Engineer: The target is lysozyme from Sinirhodobacter populi: MADLTPRVVLEIAYHEAIVRQAYRDSEGIWTWSAGITSKSGHRVEGYIGNPQPMRRCLEVYIWLLRTKYLPEVIAVLGDKLAEHELAGALSFHWNTGAIRSATWASRWKKRDIAGAREAFMWFNKPAAIIRRREAERDLFFAARWSGKGTIGEYTRLTPSATPVWSSQVERDIRADVAELLKGQAA

The starting minibinder is: AHSNYLTVIRELTRHFKHVIKAFIKAGGSKDKLQEIMKEVIKEALKKSLSLDEAEELLKKKLSQ

The predicted pose of the binder on its target:
């Protein structure tokens, strides 16, 4: 596969969460949407105190996936991945940014499947990421999908611009993702 | 992209679910819980706490 599908986009979103305005992470770094920082190449400081519609947050998420992260996955793993393999690798790369240097990717290309599966779990910090990483491993290597067509949204920030953990609501994003993928495919 | 923060909040909140529920059912202050959760999340990231270590920190802070 060489392009996004709704299922791939929804799976990655399920492992993320969304905030419609910029918030500070634990290091004070401005972050927006599905975990987008300016390290992605999209500057997010314009969203400080400026919540965007959900569709806009998803639009930029999908645009970055397609224009920045997907090409890097394809360059490393090729364009013949199964849908579940693309989803797992792209979810890994969205989170880590590390597909080009990852030992698990090199081992997989050499057909060392067991060694690739093991090295996938070398990306295990902080400890709270481990459950997500295991889900991504099982998706890539065993076609075990996690997504339900939803994303968690944090709807409030503290006065110091950090997410209020108890403000999380679940949002069904299947329709928005489907429409955005049709629009960007042109 | 390149961010762990929301994933960490979600996973810690999931791991703490029973502790949070018990505290609220016992009449614990939601405002205090909000402040303590913010502290625990920050410390868990800073010190690379395991999920169990973060939960023990939460329990300690809630008992104070």
């Amino acid at each position: 596969m060489a392009d996004l599908t709704p299922r791939v986009v929804l799976e990655i979103a399920y492992h993320e969460a969304i905030v419609r305005q910029a918030y500070r992470d634990s290091e004070g770094i401005w972050t927006w949407s599905a975990g987008i920082t300016s390290k992605s190449g999209h500057r997010v400081e314009g969203y400080i105190g400026n919540p965007q519609p959900m569709r806009r947050c998803l639009e930029v998420y999908i645009w970055l996936l397609r224009t920045k992260y997907l090409p890097e996955v394809i360059a490393v793993l090729g364009d013949k991945l199964a849908e579940h393999e693309l989803a797992g690798a792209l979810s890994f790369h969205w989170n880590t940014g590390a597909i080009r240097s990852a030992t698990w990717a090199s081992r997989w290309k050499k057909r060392d499947i067991a060694g690739a599966r093991e090295a996938f779990m070398w990306f295990n910090k902080p400890a709270a990421i481990i459950r997500r990483r295991e889900a991504e491993r099982d998706l890539f290597f065993a076609a075990r999908w996690s997504g339900k067509g939803t994303i968690g949204e944090y709807t409030r920030l503290t006065p110091s611009a950090t997410p209020v953990w108890s403000s999380q609501v679940e949002r069904d994003i299947r329709a928005d993702v489907a429409e955005l993928l049709k629009g960007q495919a042109a | 992209a390149h961010s762990n923060y929301l994933t960490v909040i979600r996973e810690l909140t999931r791991h703490f679910k029973h502790v949070i529920k018990a505290f609220i059912k016992a009449g614990g202050s939601k405002d205090k819980l909000q402040e303590i959760m913010k502290e625990v999340i920050k410390e868990a990231l800073k010190k690379s706490l395991s999920l169990d270590e973060a939960e023990e920190l939460l329990k300690k802070k809630l008992s104070q």

Analyst: Every structure and binding outcome here is a computational prediction, not a measurement.

Engineer: The first candidate carries L6M and I20K. On the binder's first helix, Leu6 nestles among the target's Ala17, Ile18, Val19, Tyr23, Tyr154 and Pro163, while Ile20 touches target Trp165. Keep or toss?

Analyst: Toss; predicted binding worsens. Met6 misses target Ile18 and Val19, and Lys20 still touches Trp165. Branched leucine may fill this hydrophobic pocket better, though the new charge at position 20 could also contribute.

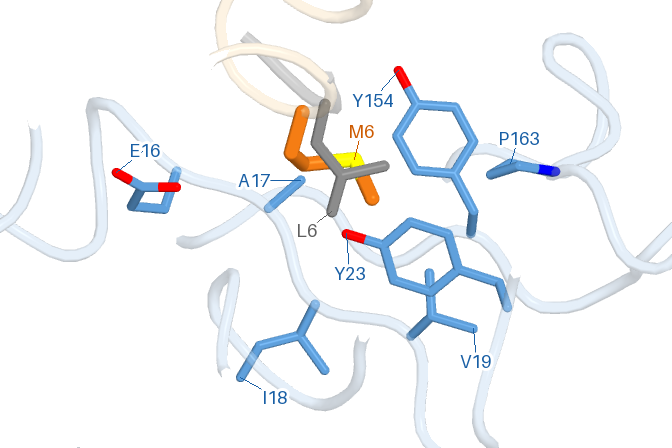
L6M near target Ile18, Val19 and Tyr23, with the old side chain gray, the new one orange and target residues blue. In every panel, a dashed line is a polar contact in that particular model; a bond that most other predictions lack is treated as absent in the text.

Engineer: Next are A1F and T13I. The binder's terminal Ala1 bonds backbone to backbone with target Gly35 and touches Tyr69 and Trp94. Its Thr13 rests on target Trp165. Is it true that these mutations leave binding unaffected?

Analyst: Yes, essentially, in the prediction, so the parent sequence stays. Phe1 shifts to target Thr37, Lys39 and Ser40, and Ile13 retains the Trp165 contact. The tip seems to trade one set of contacts for another.

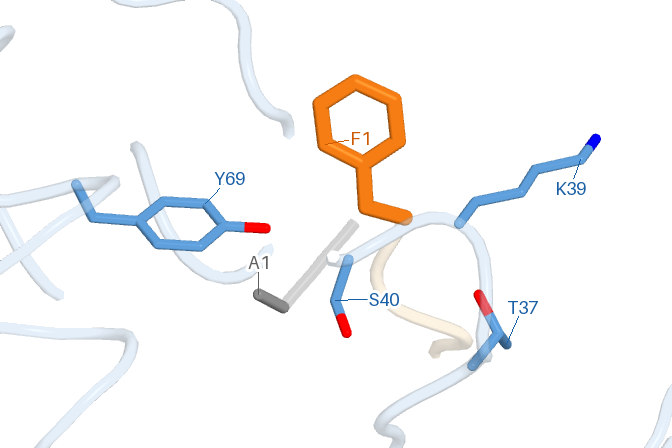
A1F near target Thr37, Lys39 and Ser40, with the old binder overlaid on the new pose.

Engineer: Binder Glu11 touches target Ala128 and forms a salt bridge with Arg131, while binder Arg14 lies against that same positive residue. What would you expect from E11T with R14Y?

Analyst: Expect roughly unchanged binding, and neither mutation is adopted. Thr11 only grazes the target, and the new tyrosine finds no stable partner. Losing an attraction and a repulsion together may cancel out.

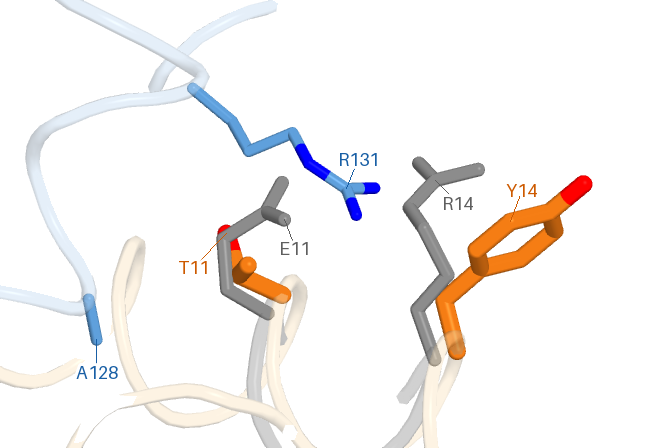
E11T and R14Y beside target Ala128 and Arg131.

Engineer: Do R10K and E11I weaken or strengthen the grip? Binder Arg10 hydrogen-bonds to the backbone of target Tyr14 and Glu16 and leans on Tyr154; Glu11 supplies the salt bridge.

Analyst: Neither; the modelled grip is about the same, so the parent sequence stands. Lys10 keeps the bond to target Tyr14, and Ile11 lies against Arg131. The salt bridge again looks dispensable.

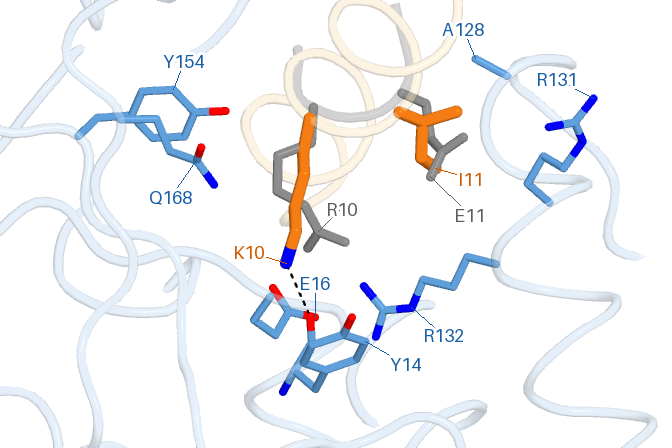
R10K and E11I near target Tyr14, Glu16 and Arg131.

Engineer: If we swap in R10F and Q34L, does the binder hold on differently? Arg10 has those backbone bonds, and Gln34, on the second helix, touches target Val164 and hydrogen-bonds to Trp165.

Analyst: Yes, it is predicted to lose hold. Phe10 touches target Glu16, Ala17, Gly152 and Gln168, and its backbone bonds to Tyr154. Leu34 merely rests on Trp165. Neither side chain can donate a hydrogen bond, which may explain the decline.

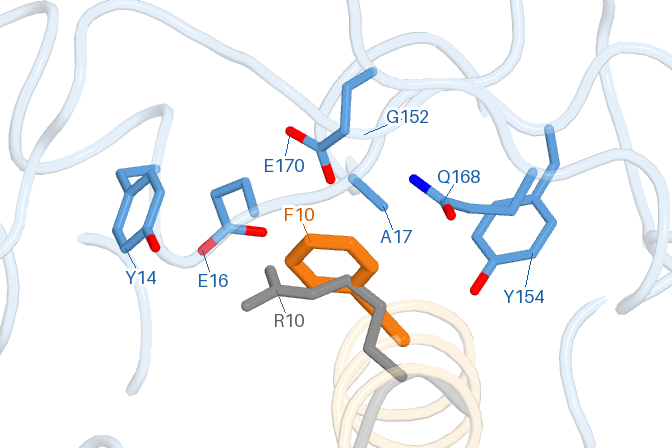
R10F among target Glu16, Ala17, Tyr154 and Gln168.

Engineer: Now A1Q with R10K. Binder Ala1 sits by target Gly35, Tyr69 and Trp94, and Arg10 by Tyr14, Glu16 and Tyr154. Keep or toss?

Analyst: Keep; predicted binding improves, making this the parent sequence. Gln1 bonds through its backbone to target Thr37, touches Lys39 and Ser40, and hydrogen-bonds to Tyr69. Binder His2 trades its Tyr69 bond for one to Glu16. Lys10 holds both target backbone bonds, and its own backbone bonds to Tyr154. Phe1 shifted similarly without bonding to Tyr69, so a polar tip may help, but neither mutation is tried alone.

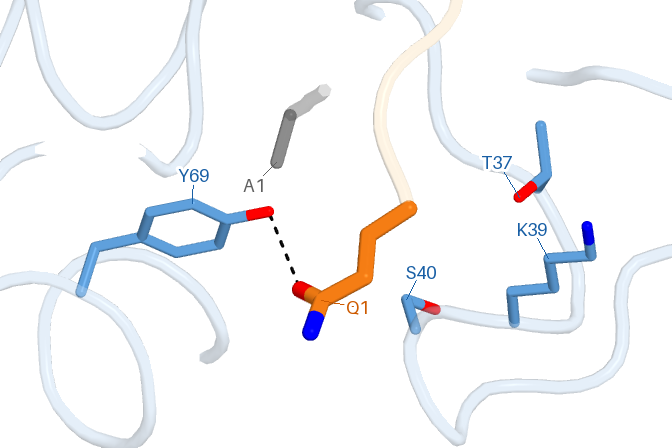
A1Q near target Thr37, Lys39 and Tyr69, with the old binder overlaid on the new pose.

Engineer: Binder Tyr5 lies across target Tyr23, Asp25, Ser26 and Pro163, and Gln34 now bonds to both the backbone and side chain of Trp165. Would Y5E with Q34M leave binding unaffected?

Analyst: No, computed binding drops sharply. Glu5 bonds to target Ser26 but loses Pro163, and Met34 touches Trp165 and Ser166 without hydrogen bonding. An acid beside target Asp25 probably replaces an aromatic ring poorly, though either mutation could be responsible.

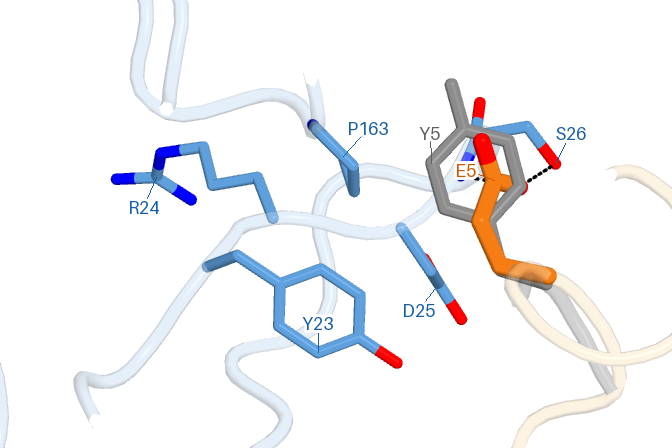
Y5E beside target Tyr23, Asp25, Ser26 and Pro163.

Engineer: What would you expect from Q34V and S50Q? Binder Gln34 engages target Val164 and Trp165, while Ser50, in a binder loop, only brushes target Ala127.

Analyst: Expect weaker binding. Val34 keeps only Val164, and Gln50 remains as peripheral as the serine. That points toward the lost Trp165 interactions as the likelier cause.

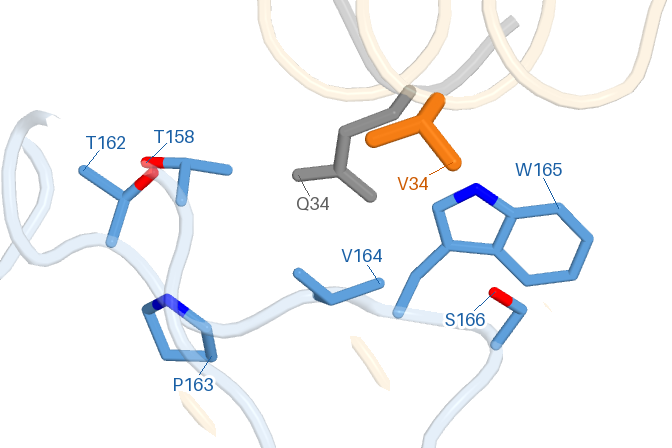
Q34V near target Val164 and Trp165.

Engineer: Does R14Y with Q34W weaken or strengthen the grip? Binder Arg14 crowds target Arg131, and Gln34 has its bonds to Trp165.

Analyst: It weakens the predicted grip. The tyrosine rests on Arg131. Trp34 touches target Pro163 and Trp165 and bonds to the Pro163 backbone, but binder Ile9 loses Tyr154, Pro163 and Trp165. The bulky ring may disturb that neighboring hydrophobic packing.

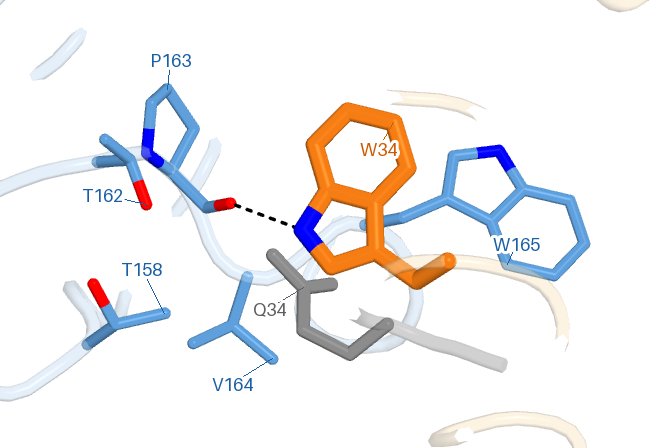
Q34W beside target Pro163 and Trp165.

Engineer: With L6T and I20Q, does the binder hold on differently? Its Leu6 fills the pocket by target Ile18 and Val19, and Ile20 touches Trp165.

Analyst: Yes, the modelled hold loosens. Thr6 loses target Ile18, Val19 and Pro163, and Gln20 has no lasting contact. Both side chains are more polar, and threonine is shorter, so poorer hydrophobic coverage is a plausible cause.

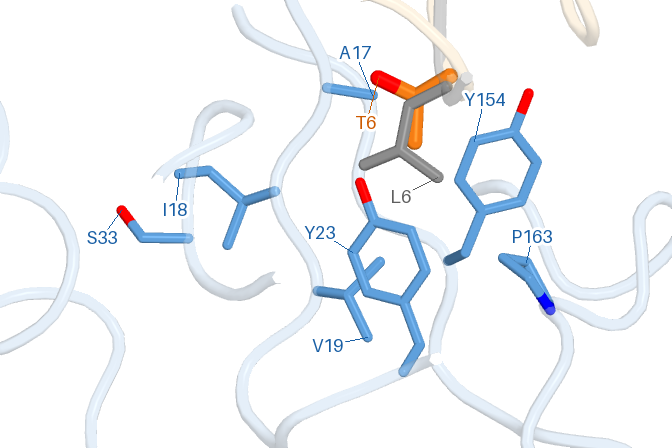
L6T among target Ala17, Ile18, Val19, Tyr23 and Tyr154.

Engineer: Next, K10R and Q34S. Binder Lys10 bonds to target Tyr14, Glu16 and Tyr154, and Gln34 to Trp165. Keep or toss?

Analyst: Toss; predicted binding worsens greatly. Arg10 gains a salt bridge with target Glu170 but, of the old bonds, keeps only Tyr14. Ser34 reaches Trp165 through its backbone alone. Serine may be too short here, although the reversion could share the blame.

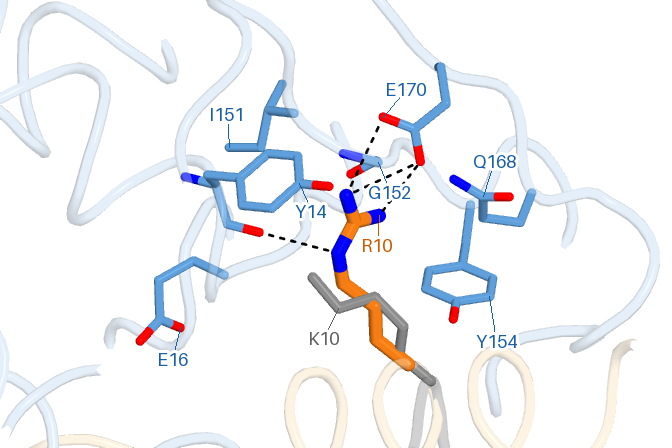
K10R near target Tyr14, Glu16 and Glu170.

Engineer: Is binding unaffected by L6R with L12I? Binder Leu6 occupies its hydrophobic pocket, and Leu12 touches target Ala128.

Analyst: No, predicted binding falls steeply. Arg6 forms a salt bridge with target Glu16 and bonds to Tyr23 and the Ala34 backbone, abandoning Ile18, Val19, Tyr154 and Pro163. Ile12 makes no consistent contact. The new polar bonds apparently cannot repay the vacated pocket.

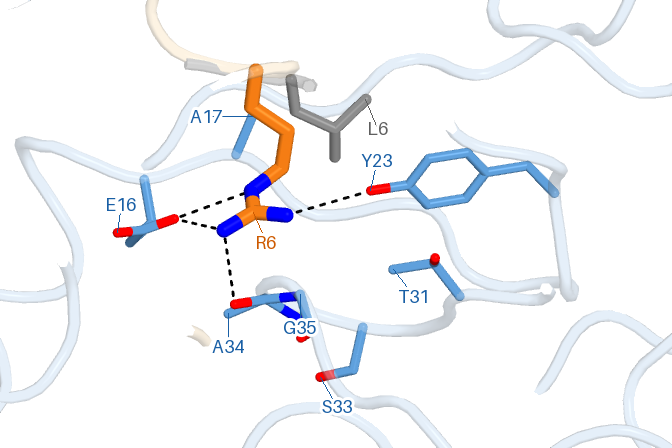
L6R near target Glu16, Tyr23 and Ala34.

Engineer: What would you expect from K10R with L33A? Binder Lys10 bonds to target Tyr14, Glu16 and Tyr154, and Leu33, on the second helix, presses on Trp165.

Analyst: Expect weaker binding. Arg10 keeps the Tyr14 and Glu16 bonds and adds the Glu170 salt bridge, while Ala33 hardly reaches Trp165. Uncovering that ring may be costly, but the reversion also undoes part of the earlier improved pair.

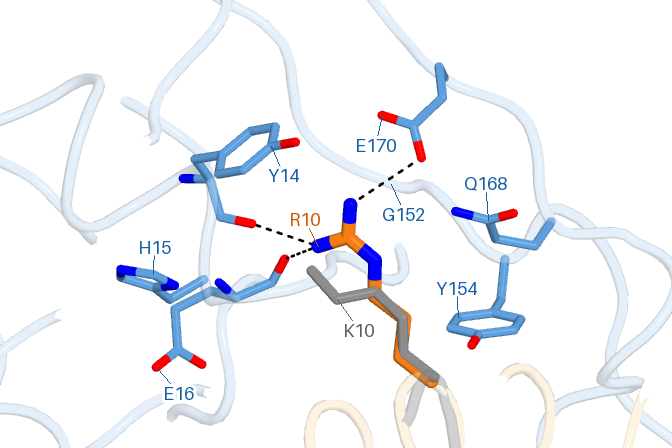
K10R beside target Tyr14, Glu16, Tyr154 and Glu170.

Engineer: Do T7Y and M37W weaken or strengthen the grip? Binder Thr7 bonds to the backbone of target His15 and touches Ile129, while binder Met37 lies against Trp165.

Analyst: They weaken it greatly in the prediction. Tyr7 touches target Ile129 and Arg132, bonding to the latter's backbone, and Trp37 still meets Trp165. Binder Gln1, however, loses Thr37 and Ser40. Two large rings may shift the binder, though the local contacts don't explain so large a drop.

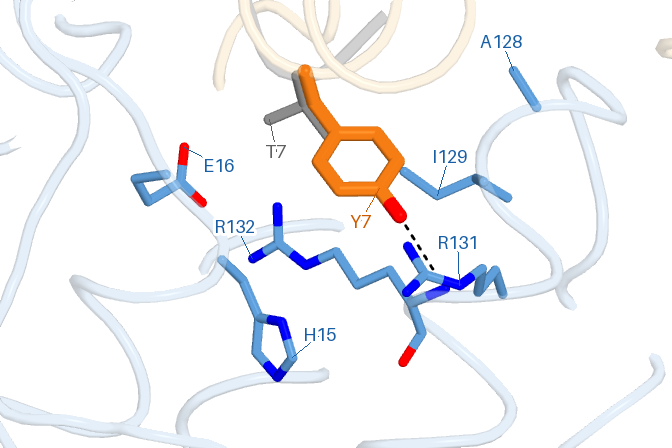
T7Y near target His15, Ile129 and Arg132.

Engineer: If we swap in V8M and Q34A, does the hold change? Binder Val8 touches target Ala128, and Gln34 engages Val164 and Trp165.

Analyst: Yes, the computed hold is far weaker. Met8 spreads over target Pro126, Ala128 and Ile129, while binder Thr7 loses Ile129. Ala34 scarcely touches Trp165. Removing glutamine fits the earlier losses, but methionine may also crowd its neighbor.

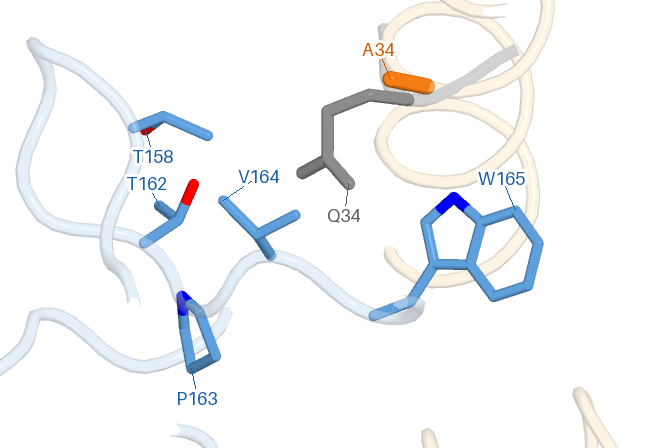
Q34A near target Val164 and Trp165.

Engineer: Now T7I and L33M. Binder Thr7 contacts target His15 and Ile129, and Leu33 rests on Trp165. Keep or toss?

Analyst: Keep; predicted binding improves, and this becomes the parent sequence. Ile7 gives up the His15 bond but stays against Ile129, and Met33 stays on Trp165. Binder Tyr5 gains target Thr162, while Gln34 loses its bond to the Trp165 side chain but retains the backbone one. Better hydrophobic fit is plausible, though the contacts don't show which mutation helps.

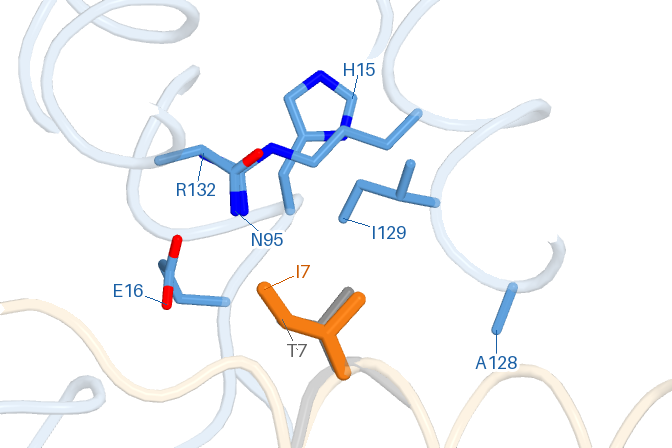
T7I near target His15 and Ile129.

Engineer: Which design is best overall, and what does this target want?

Analyst: The best predicted binder carries A1Q, T7I, R10K and L33M, and its interface is modelled with confidence: QHSNYLIVIKELTRHFKHVIKAFIKAGGSKDKMQEIMKEVIKEALKKSLSLDEAEELLKKKLSQ

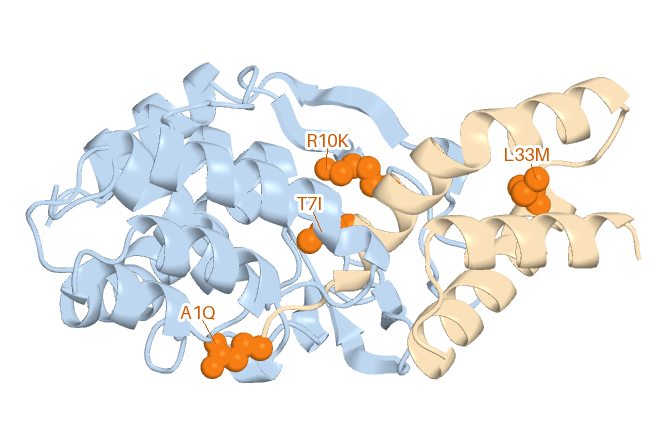
The final complex, with the target pale blue, the binder pale orange and side chains that differ from the start as orange spheres.

Analyst: Mutations come in pairs, so single-position lessons are inferences. The predictions favor binder Leu6 in the pocket around target Ile18, Val19 and Tyr23, with aromatic Tyr5 alongside. They favor covering target Trp165 with hydrophobic binder residues, namely Ile9, Ile20 and Met33, and keeping Gln34, which ends up bonded to the backbone of target Pro163 and Trp165. Every candidate replacing Leu6 or Gln34 fares worse.

Elsewhere on the binder, they favor polar glutamine at position 1 to reach target Tyr69, lysine at 10 to donate bonds to the backbone of target Tyr14 and Glu16, and a moderately sized hydrophobic side chain at 7 against target Ile129. Binder positions 11, 13 and 14 appear more tolerant. The changes to avoid are charge at binder positions 5 and 6, polar replacements at 20, tiny side chains at 33 and 34, and bulky rings at 7, 34 and 37.